# A minibinder on the aromatic face of a Neisseriales MmcQ/YjbR protein

The binder covered a patch of strands and loops on its target, an MmcQ/YjbR family DNA-binding protein from Neisseriales. Tryptophans, leucines and a methionine formed a hydrophobic pocket, a loop tyrosine lay to one side, and arginines and lysines lined the rim. The 81-residue minibinder met this surface mainly with its first and third helices.

Target sequence: MAEHAAALPGATADIKWGDNLVFSVGDRMFALFRPIGAPDSLWCKVDPARFLELTDIPGVRPAPYLARASWICIDSPAALPPETLAELLLDAHRLVAAKLSKKRRQALGLP

Starting binder: SNLSDEEAERIIDIIFEIVEPFEDDEDDDEESVRVYYIAIEILKLLAEIAERQGNEELVIAANFTLEEIEVRIREYRRRRR

Co-folded model of the target and the binder:
Amino acid sequence: MAEHAAALPGATADIKWGDNLVFSVGDRMFALFRPIGAPDSLWCKVDPARFLELTDIPGVRPAPYLARASWICIDSPAALPPETLAELLLDAHRLVAAKLSKKRRQALGLP
Amino acid sequence: SNLSDEEAERIIDIIFEIVEPFEDDEDDDEESVRVYYIAIEILKLLAEIAERQGNEELVIAANFTLEEIEVRIREYRRRRR
């Protein structure tokens, strides 16, 4: 699943704060996989309008301490179909990229 | 220095209320930035406490929030040049 995040336009990957693989666009973070060697948790930005519906799904909860930022935590690879996980990553990237200035989006080849 | 999960969550929630680190920062001014530096110092302390307690999730959340505030300060400084 991390390879889907890595393939998104302008996405960069960094290891941060111990054992977390963090994906960013324009230096703004949109997804985090932990732990690196055998990821069993995915945190990502979601549309605030979808936050409650997503966190009602078994295996999906508010990201620890980051509920107010509309980040969710997916605790199990089996909690959601792979297609849904890929869609959430794409949405996370879109939401964060929309917050970038026009100049930065153009520099990264984003709309 | 022994912070409960509830206290940590409340501290981070308050910082988000004040800073709104995921919103457009066009309305920032020098007073806002002064508050942001205070929030960064609080988040550094929170991350240190979380590390001592082995609370990996709080380490992530505190540092995530700190980095988002740093982006806002950088964008504010860039506009002011």
């Amino acid at each position: 699943m991390a390879e889907h995040a890595a393939a998104l336009p302008g996405a960069t990957a960094d290891i941060k704060w111990g054992d977390n693989l963090v994906f960013s666009v324009g230096d703004r973070m949109f997804a985090l996989f932990r732990p690196i060697g055998a990821p069993d948790s995915l945190w990502c930005k979601v549309d605030p309008a979808r936050f409650l519906e997503l966190t009602d799904i078994p295996g999906v909860r508010p990201a620890p301490y980051l509920a107010r930022a509309s980040w969710i935590c997916i605790d199990s690879p089996a909690a959601l179909p792979p297609e849904t996980l890929a869609e959430l990553l794409l949405d996370a990237h879109r939401l964060v990229a929309a917050k970038l200035s026009k100049k930065r989006r153009q520099a990264l080849g984003l709309p | 220095s022994n912070l409960s999960d509830e206290e940590a969550e409340r501290i981070i929630d308050i910082i988000f209320e004040i800073v709104e680190p995921f919103e457009d920062d066009e309305d920032d001014d020098e007073e806002s930035v002064r508050v942001y530096y205070i929030a960064i110092e609080i988040l550094k302390l929170l991350a240190e406490i979380a590390e001592r307690q082995g609370n990996e999730e709080l380490v992530i959340a505190a540092n995530f929030t700190l980095e988002e505030i740093e982006v806002r300060i950088r964008e504010y400084r860039r506009r002011r040049r």

All structures and binding effects here are computed estimates that would need testing at the bench. Each trial was compared with the parent sequence, the best design up to that point, and its substitutions were kept only if the prediction improved. Residues spelled out in full belong to the binder, and those in three-letter form belong to the target.

## The pocket and its charged rim

Trial 1 changed glutamate 17 to tyrosine, isoleucine 60 to aspartate and valine 71 to aspartate. The glutamate had formed a salt bridge with Arg68, the isoleucine had nestled among Trp17, Asn20, Arg34 and Trp43, and the valine had rested on Arg28. The variant was far less likely to bind, by the model. Aspartate 60 paired with Arg34 but gave up the tryptophans, tyrosine 17 found no lasting partner, and aspartate 71 lay against Asp27. One new salt bridge was probably poor payment for lost hydrophobic contact and neighbouring like charges.

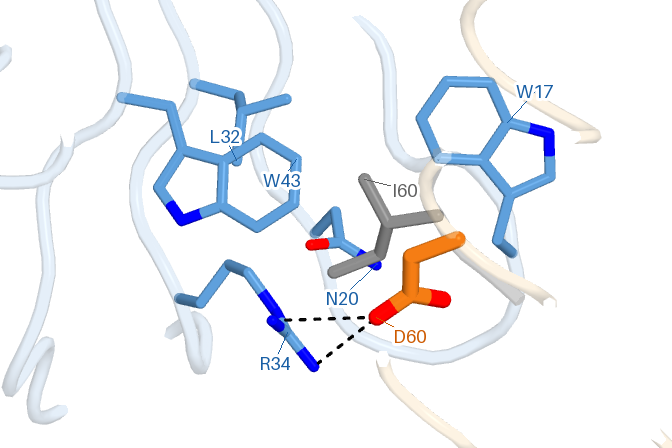
Isoleucine 60 to aspartate, with the old side chain in gray, the new one in orange, and the target's Trp17, Arg34 and Trp43 among the residues in blue. Throughout, dashed lines are the polar contacts of just the one model drawn; the discussion ignores those that don't recur across predictions.

In trial 2, leucine 58 to phenylalanine and asparagine 63 to methionine altered side chains lying on Tyr65 and Trp17, respectively. Glutamate 68 to methionine replaced one that paired with Arg28 and touched Met29. Together they were expected to reduce affinity. The first two kept their partners, but methionine 68 only grazed Arg28, making the lost charge pair a plausible cause.

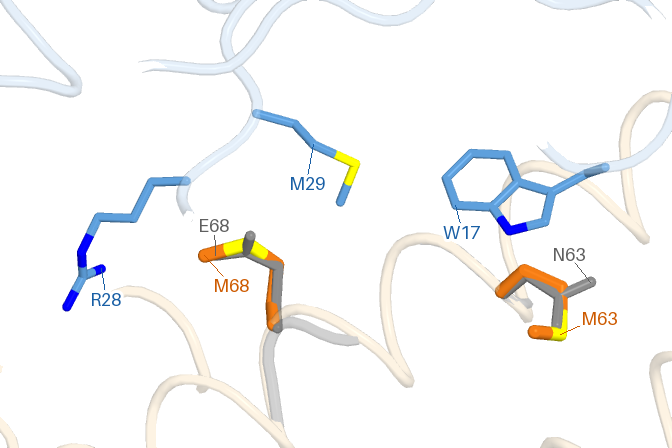
Glutamate 68 to methionine and asparagine 63 to methionine, with Trp17, Arg28 and Met29.

Trial 3 combined aspartate 13 to glycine, isoleucine 60 to lysine and threonine 65 to asparagine. The isoleucine had occupied the pocket, while the aspartate and threonine had only brushed Arg68 and Leu66, respectively. The set was predicted to diminish binding. Lysine 60 ran along Trp17, Leu32 and Trp43 and hydrogen-bonded to Asn20, but its positive charge may have been unwelcome near Arg34. Glycine could also have loosened helix 1.

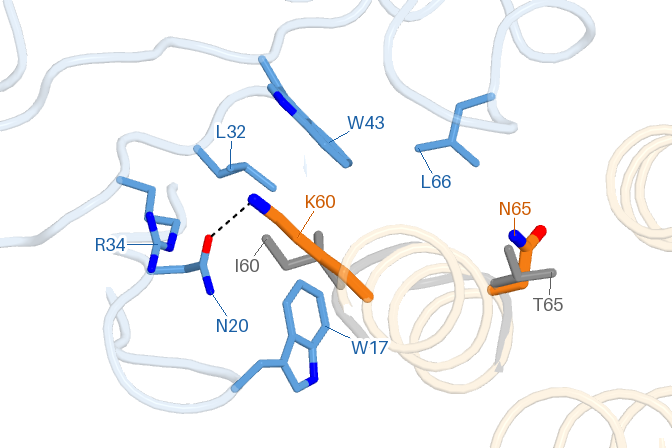
Isoleucine 60 to lysine and threonine 65 to asparagine, with Trp17, Asn20, Trp43 and Leu66.

## Around Tyr65

Trial 4 brought aspartate 5 to proline, proline 21 to alanine and glutamate 51 to lysine. The aspartate had hydrogen-bonded to Tyr65, the proline had skimmed Arg28, and the glutamate had no regular partner. Predicted binding hardly moved, so the parent sequence stayed. Proline 5 could not make the hydrogen bond, which suggested that the bond was dispensable, and neither of the other new residues engaged the target.

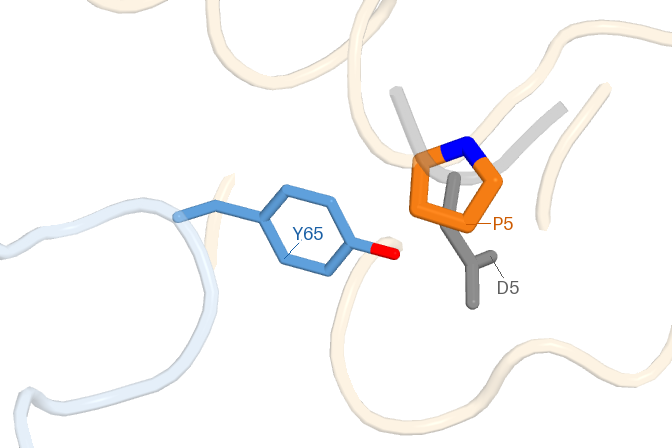
Aspartate 5 to proline, beside Tyr65.

Trial 5 changed aspartate 5 to glutamate, glutamate 9 to tyrosine and alanine 61 to glutamine. All three original residues had touched Tyr65, and the alanine also met Leu66. A large reduction in affinity was expected. Glutamate 5 lost the hydrogen bond, while tyrosine 9 and glutamine 61 kept their neighbours. Helix 1, however, lost some contact with Leu66 and Arg68. The larger side chains may have wedged the surfaces apart.

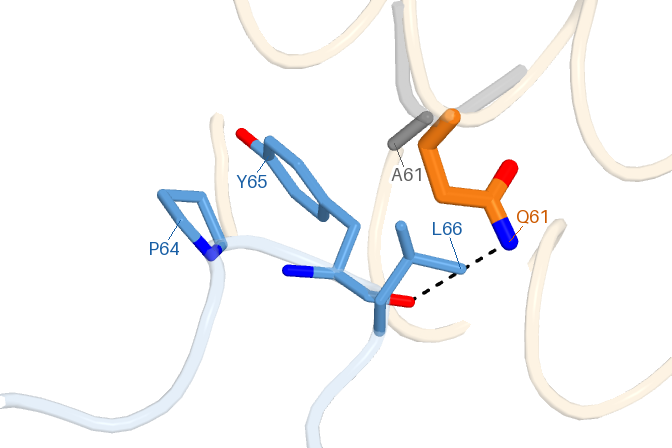
Alanine 61 to glutamine, with Pro64, Tyr65 and Leu66.

Trial 6 lined helix 1 with aromatics: alanine 8 to tyrosine, glutamate 9 to tyrosine and aspartate 13 to tyrosine. The first two positions had leaned on Tyr65, and the third had lain at the edge of Arg68. By the model, this design was less likely to bind. Only tyrosine 9 made substantial contact, and aspartate 5 lost its hydrogen bond. The extra rings apparently found little new surface to cover.

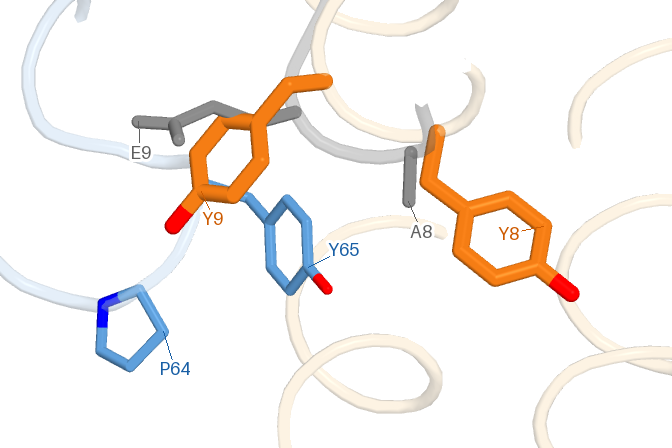
Glutamate 9 to tyrosine and alanine 8 to tyrosine, with Pro64 and Tyr65.

## Helix 3 along Trp17 and its neighbours

Trial 7 made the substitutions glutamate 17 to tryptophan, glutamate 67 to tryptophan and valine 71 to aspartate. Glutamate 17 had paired with Arg68, and the valine had touched Arg28. Glutamate 67 had lain against Lys16 and Trp17, forming a salt bridge with the first and a hydrogen bond with the second. The combination was predicted to diminish binding. Tryptophan 67 left both partners for Met29 and the backbone of Asp27, while tryptophan 17 scarcely reached Arg68. A new salt bridge from aspartate 71 to Arg28 seemingly did not cover these losses.

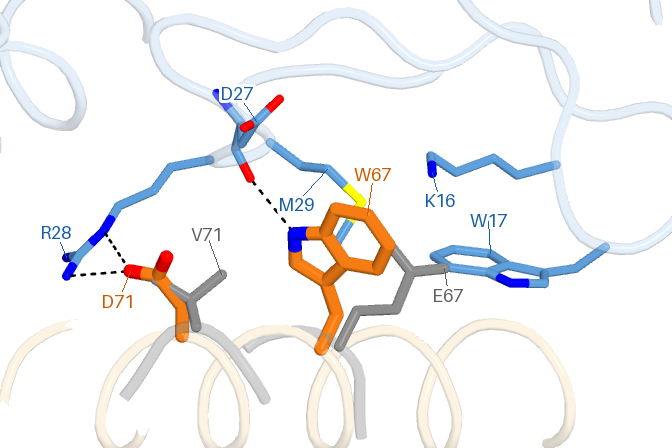
Glutamate 67 to tryptophan and valine 71 to aspartate, with Lys16, Trp17, Asp27, Arg28 and Met29.

Glutamate 67 to tryptophan recurred in trial 8, joined by asparagine 63 to isoleucine and glutamate 75 to aspartate. The asparagine had rested on Trp17, and glutamate 75 had paired with Arg104. The expected loss of affinity was large. Tryptophan 67 again abandoned Trp17, although isoleucine 63 stayed on it. The shorter aspartate 75 switched to Arg28, and glutamate 23 lost Lys99, so the release of both Lys99 and Arg104 may have added to the cost.

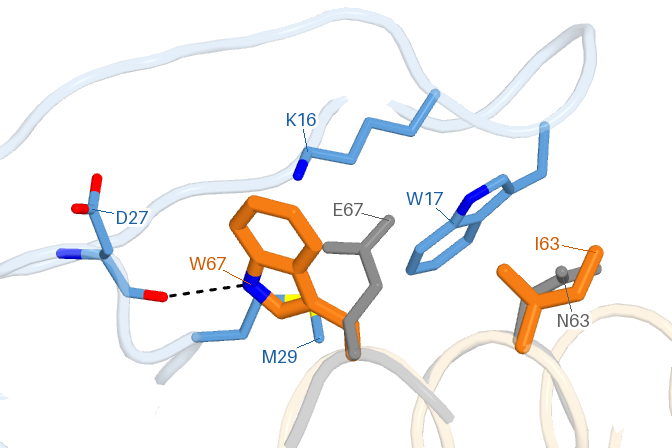
Glutamate 67 to tryptophan and asparagine 63 to isoleucine, with Lys16, Trp17, Asp27 and Met29.

Trial 9 changed glutamate 17 to phenylalanine, isoleucine 60 to methionine and alanine 61 to histidine, at the positions facing Arg68, the pocket and the Tyr65–Leu66 pair, respectively. The model made this variant much less likely to bind. Methionine 60 still occupied the pocket, but phenylalanine 17 lost Arg68. Histidine 61 hydrogen-bonded to the Tyr65 backbone and left Leu66, while helix 1 shed contacts with both residues. Crowding at position 61 was again a reasonable suspect.

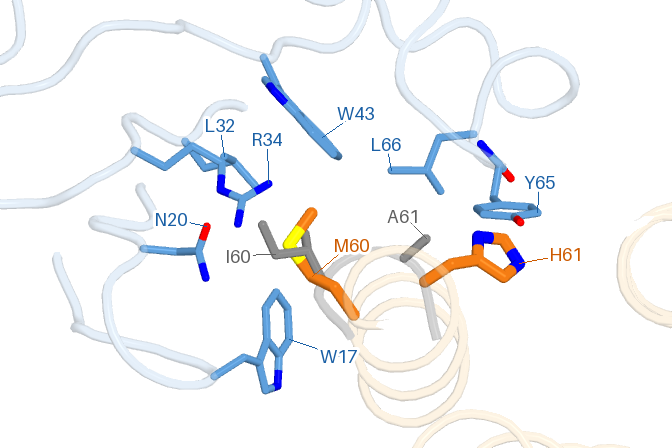
Isoleucine 60 to methionine and alanine 61 to histidine, with Trp17, Trp43, Tyr65 and Leu66.

In trial 10, the substitutions were glutamate 56 to asparagine, glutamate 67 to methionine and valine 71 to isoleucine. The glutamates had formed salt bridges with Arg34 and Lys16, respectively, and the valine had lain on Arg28. Expected affinity was about the same, and none was kept. Both bridges disappeared, but methionine 67 remained on Trp17 and isoleucine 71 on Arg28. Covering Trp17 therefore seemed more important than pairing with Lys16.

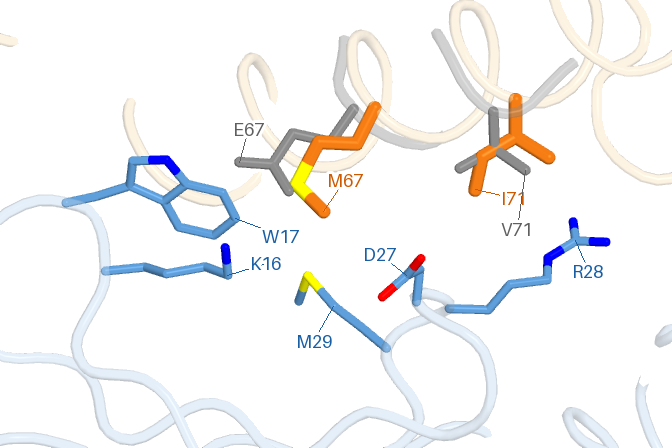
Glutamate 67 to methionine and valine 71 to isoleucine, with Lys16, Trp17 and Arg28.

Trial 11 introduced alanine 8 to isoleucine, alanine 61 to valine and glutamate 67 to phenylalanine. Both alanines had sat against Tyr65, and the glutamate against Lys16 and Trp17. These changes were predicted to diminish binding. Valine 61 additionally reached Trp43, but isoleucine 8 made only glancing contact with Tyr65. Phenylalanine 67, like tryptophan before it, left Trp17 for Met29. Either that move or the added bulk around Tyr65 could have been responsible.

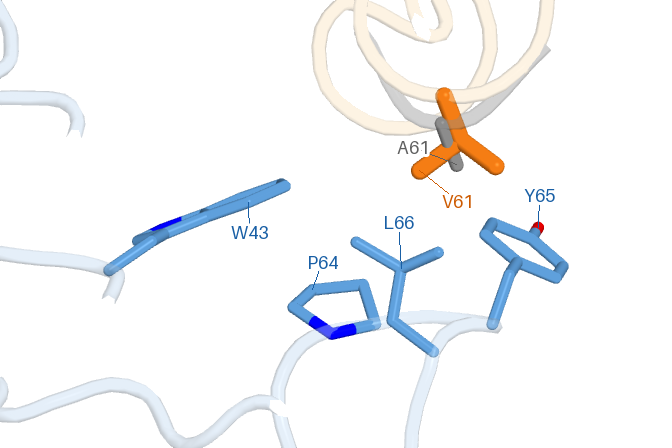
Alanine 61 to valine, with Trp43, Pro64, Tyr65 and Leu66.

## From the Tyr65 loop across the pocket

Trial 12 changed glutamate 9 to glutamine, phenylalanine 16 to leucine and glutamate 57 to aspartate. Glutamate 9 had lain on Tyr65, and the phenylalanine on Leu66, Arg68 and Ala69. Glutamate 57 had touched Trp43 and Pro64 and paired with Arg61. The variant was more likely to bind, by the model, and became the parent sequence. Glutamine 9 added a hydrogen bond to the Tyr65 backbone, leucine 16 kept Arg68 and Ala69, and aspartate 57 exchanged Arg61 for Arg34. Better placed polar groups may have helped, though the three effects could not be separated.

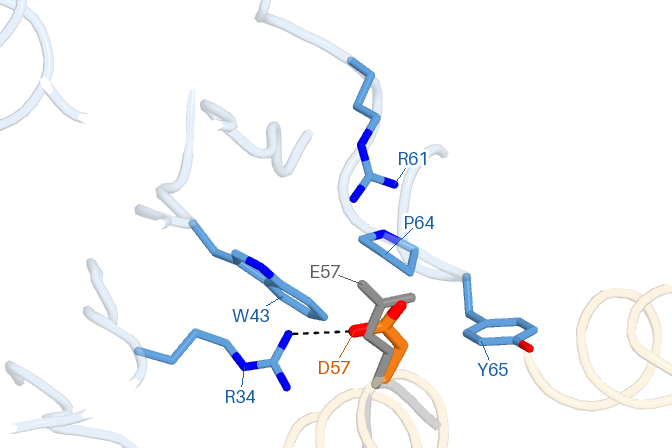
Glutamate 57 to aspartate, with Arg34, Trp43, Arg61 and Pro64.

Trial 13 combined isoleucine 60 to leucine, phenylalanine 64 to methionine and glutamate 67 to histidine. All three old side chains had touched Trp17. The isoleucine also met Asn20, Arg34 and Trp43, the phenylalanine Met29, Leu66 and Trp71, and the glutamate Lys16. The set was expected to enhance affinity and was carried forward as the new parent sequence.

Leucine 60 traded Asn20 for Leu32, and methionine 64 added Leu32 and Trp43 to the phenylalanine's contacts. Histidine 67 reached Met29 and the Asp27 backbone, as tryptophan had, yet also stayed on Trp17. The flexible methionine and smaller ring at position 67 probably followed the surface more closely, although no substitution was tested alone.

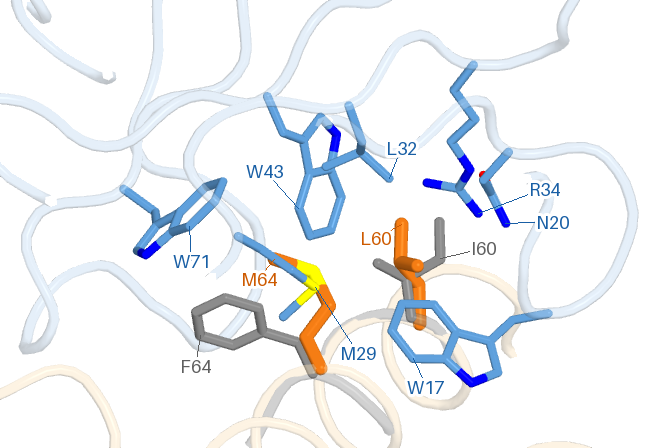
Phenylalanine 64 to methionine and isoleucine 60 to leucine, with Trp17, Met29, Leu32, Trp43 and Trp71.

Trial 14 tried aspartate 5 to proline, valine 35 to alanine and alanine 61 to serine. The aspartate had hydrogen-bonded to Tyr65, the valine lay away from the interface, and the alanine touched Tyr65 and Leu66. Predicted binding was essentially unchanged, and the parent sequence was retained. Serine 61 kept both neighbours and hydrogen-bonded to the Pro64 backbone. Its tolerance suggested that size mattered more than polarity there.

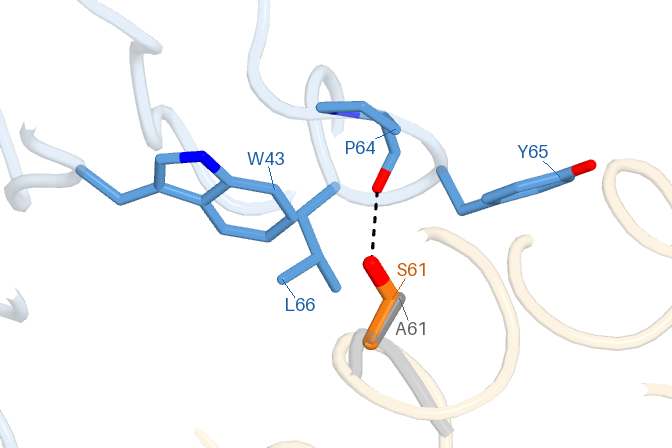
Alanine 61 to serine, with Trp43, Pro64, Tyr65 and Leu66.

Trial 15 changed glutamate 23 to aspartate, glutamate 56 to phenylalanine and alanine 61 to glutamine. Glutamate 23 had paired with Lys99, glutamate 56 had made a backbone hydrogen bond with Arg34, and the alanine had fitted against Tyr65 and Leu66. Binding was predicted to diminish sharply. Aspartate 23 scarcely reached Lys99, phenylalanine 56 had no consistent partner, and isoleucine 12 lost Tyr65. Glutamine 61 kept its neighbours but, as in trial 5, may have been too large.

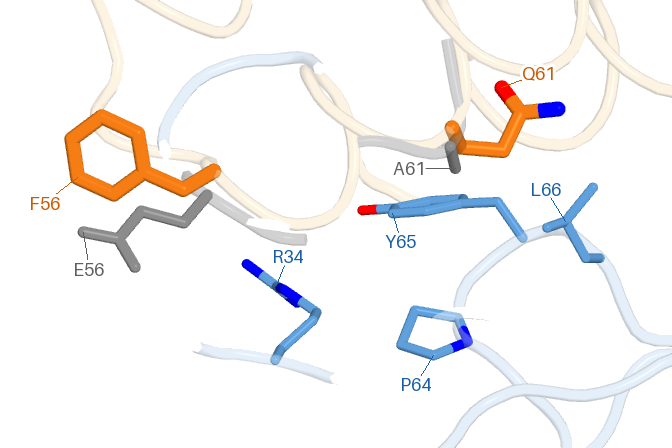
Alanine 61 to glutamine and glutamate 56 to phenylalanine, with Arg34, Tyr65 and Leu66.

## The end of helix 1 and the adjoining loop

Trial 16 made the substitutions leucine 16 to asparagine, glutamate 17 to leucine and phenylalanine 22 to glutamine. The leucine had covered Arg68 and Ala69, the glutamate had paired with Arg68, and the phenylalanine had lain across Leu66, Ala69 and Trp71. The changes were expected to reduce affinity. Asparagine 16 just grazed Ala69, and the other two lost regular contact. The swap had probably put polar groups on a hydrophobic patch while removing the arginine's partner.

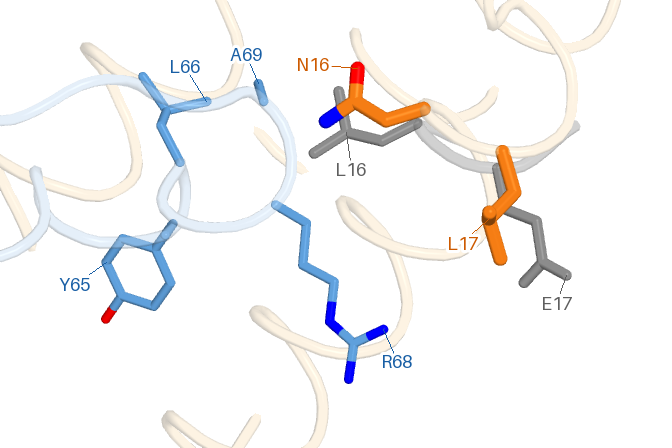
Leucine 16 to asparagine and glutamate 17 to leucine, with Leu66, Arg68 and Ala69.

Trial 17 changed valine 19 to isoleucine, proline 21 to alanine and aspartate 29 to serine. Only the proline had engaged the target, through a backbone hydrogen bond with Arg28. By the model, the variant was about as likely to bind, and it was not kept. None of the new residues held a contact. Glutamates 23 and 75 moved from Lys99 and Arg104 to Arg28, displacing glutamate 68, which suggested that these rim charges could exchange partners.

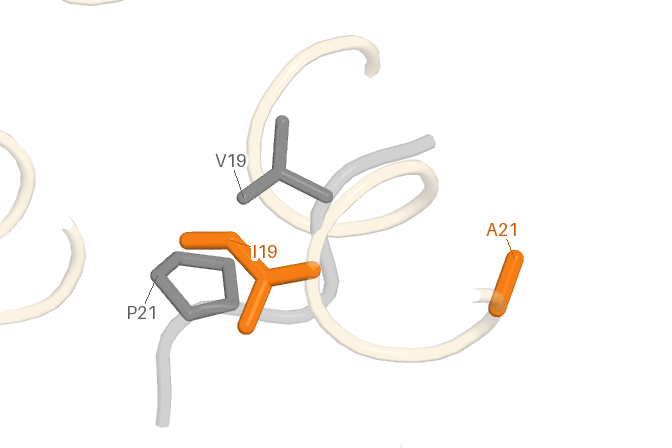
Proline 21 to alanine and valine 19 to isoleucine, with the old binder overlaid on the new pose and no target residue near enough to draw.

## What the surface favored

The best design came from trial 13 and included the substitutions of trial 12. It was predicted to bind better than the starting design, with a confidently modelled interface.

Final binder: SNLSDEEAQRIIDIILEIVEPFEDDEDDDEESVRVYYIAIEILKLLAEIAERQGNEDLVLAANMTLHEIEVRIREYRRRRR

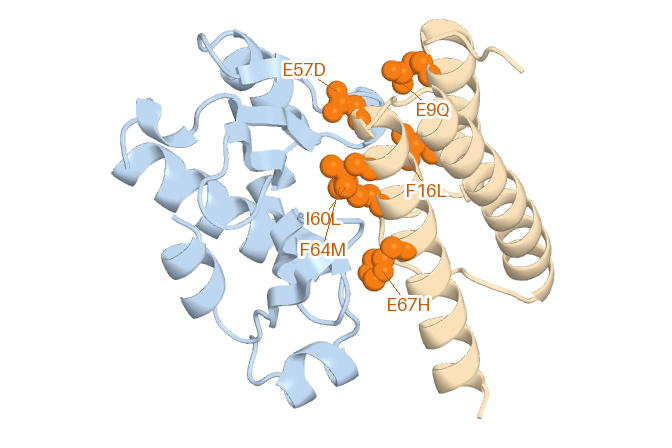
The final complex, with the target in pale blue, the binder in pale orange and the side chains that differ from the start as orange spheres.

Because substitutions came in groups, these preferences remain inferences. The predictions favored uncharged, hydrophobic side chains in the pocket formed by Trp17, Met29, Leu32, Trp43 and Trp71, with leucine at binder position 60 and methionine at 64. Position 67 did best with a residue that stayed on Trp17, such as histidine. Around Tyr65, they favored alanine or serine at 61, alanine at 8 and glutamine at 9. Hydrophobic residues at 16 and 22 suited the patch around Ala69. On the rim, they favored acids at 17, 57 and 68, facing Arg68, Arg34 and Arg28, although the rim's pairings could shift.

The predictions disfavored a charge at position 60, anything larger than serine at 61, tryptophan or phenylalanine at 67, tyrosines crowded around Tyr65, and a hydrophobic or aromatic replacement for glutamate 17.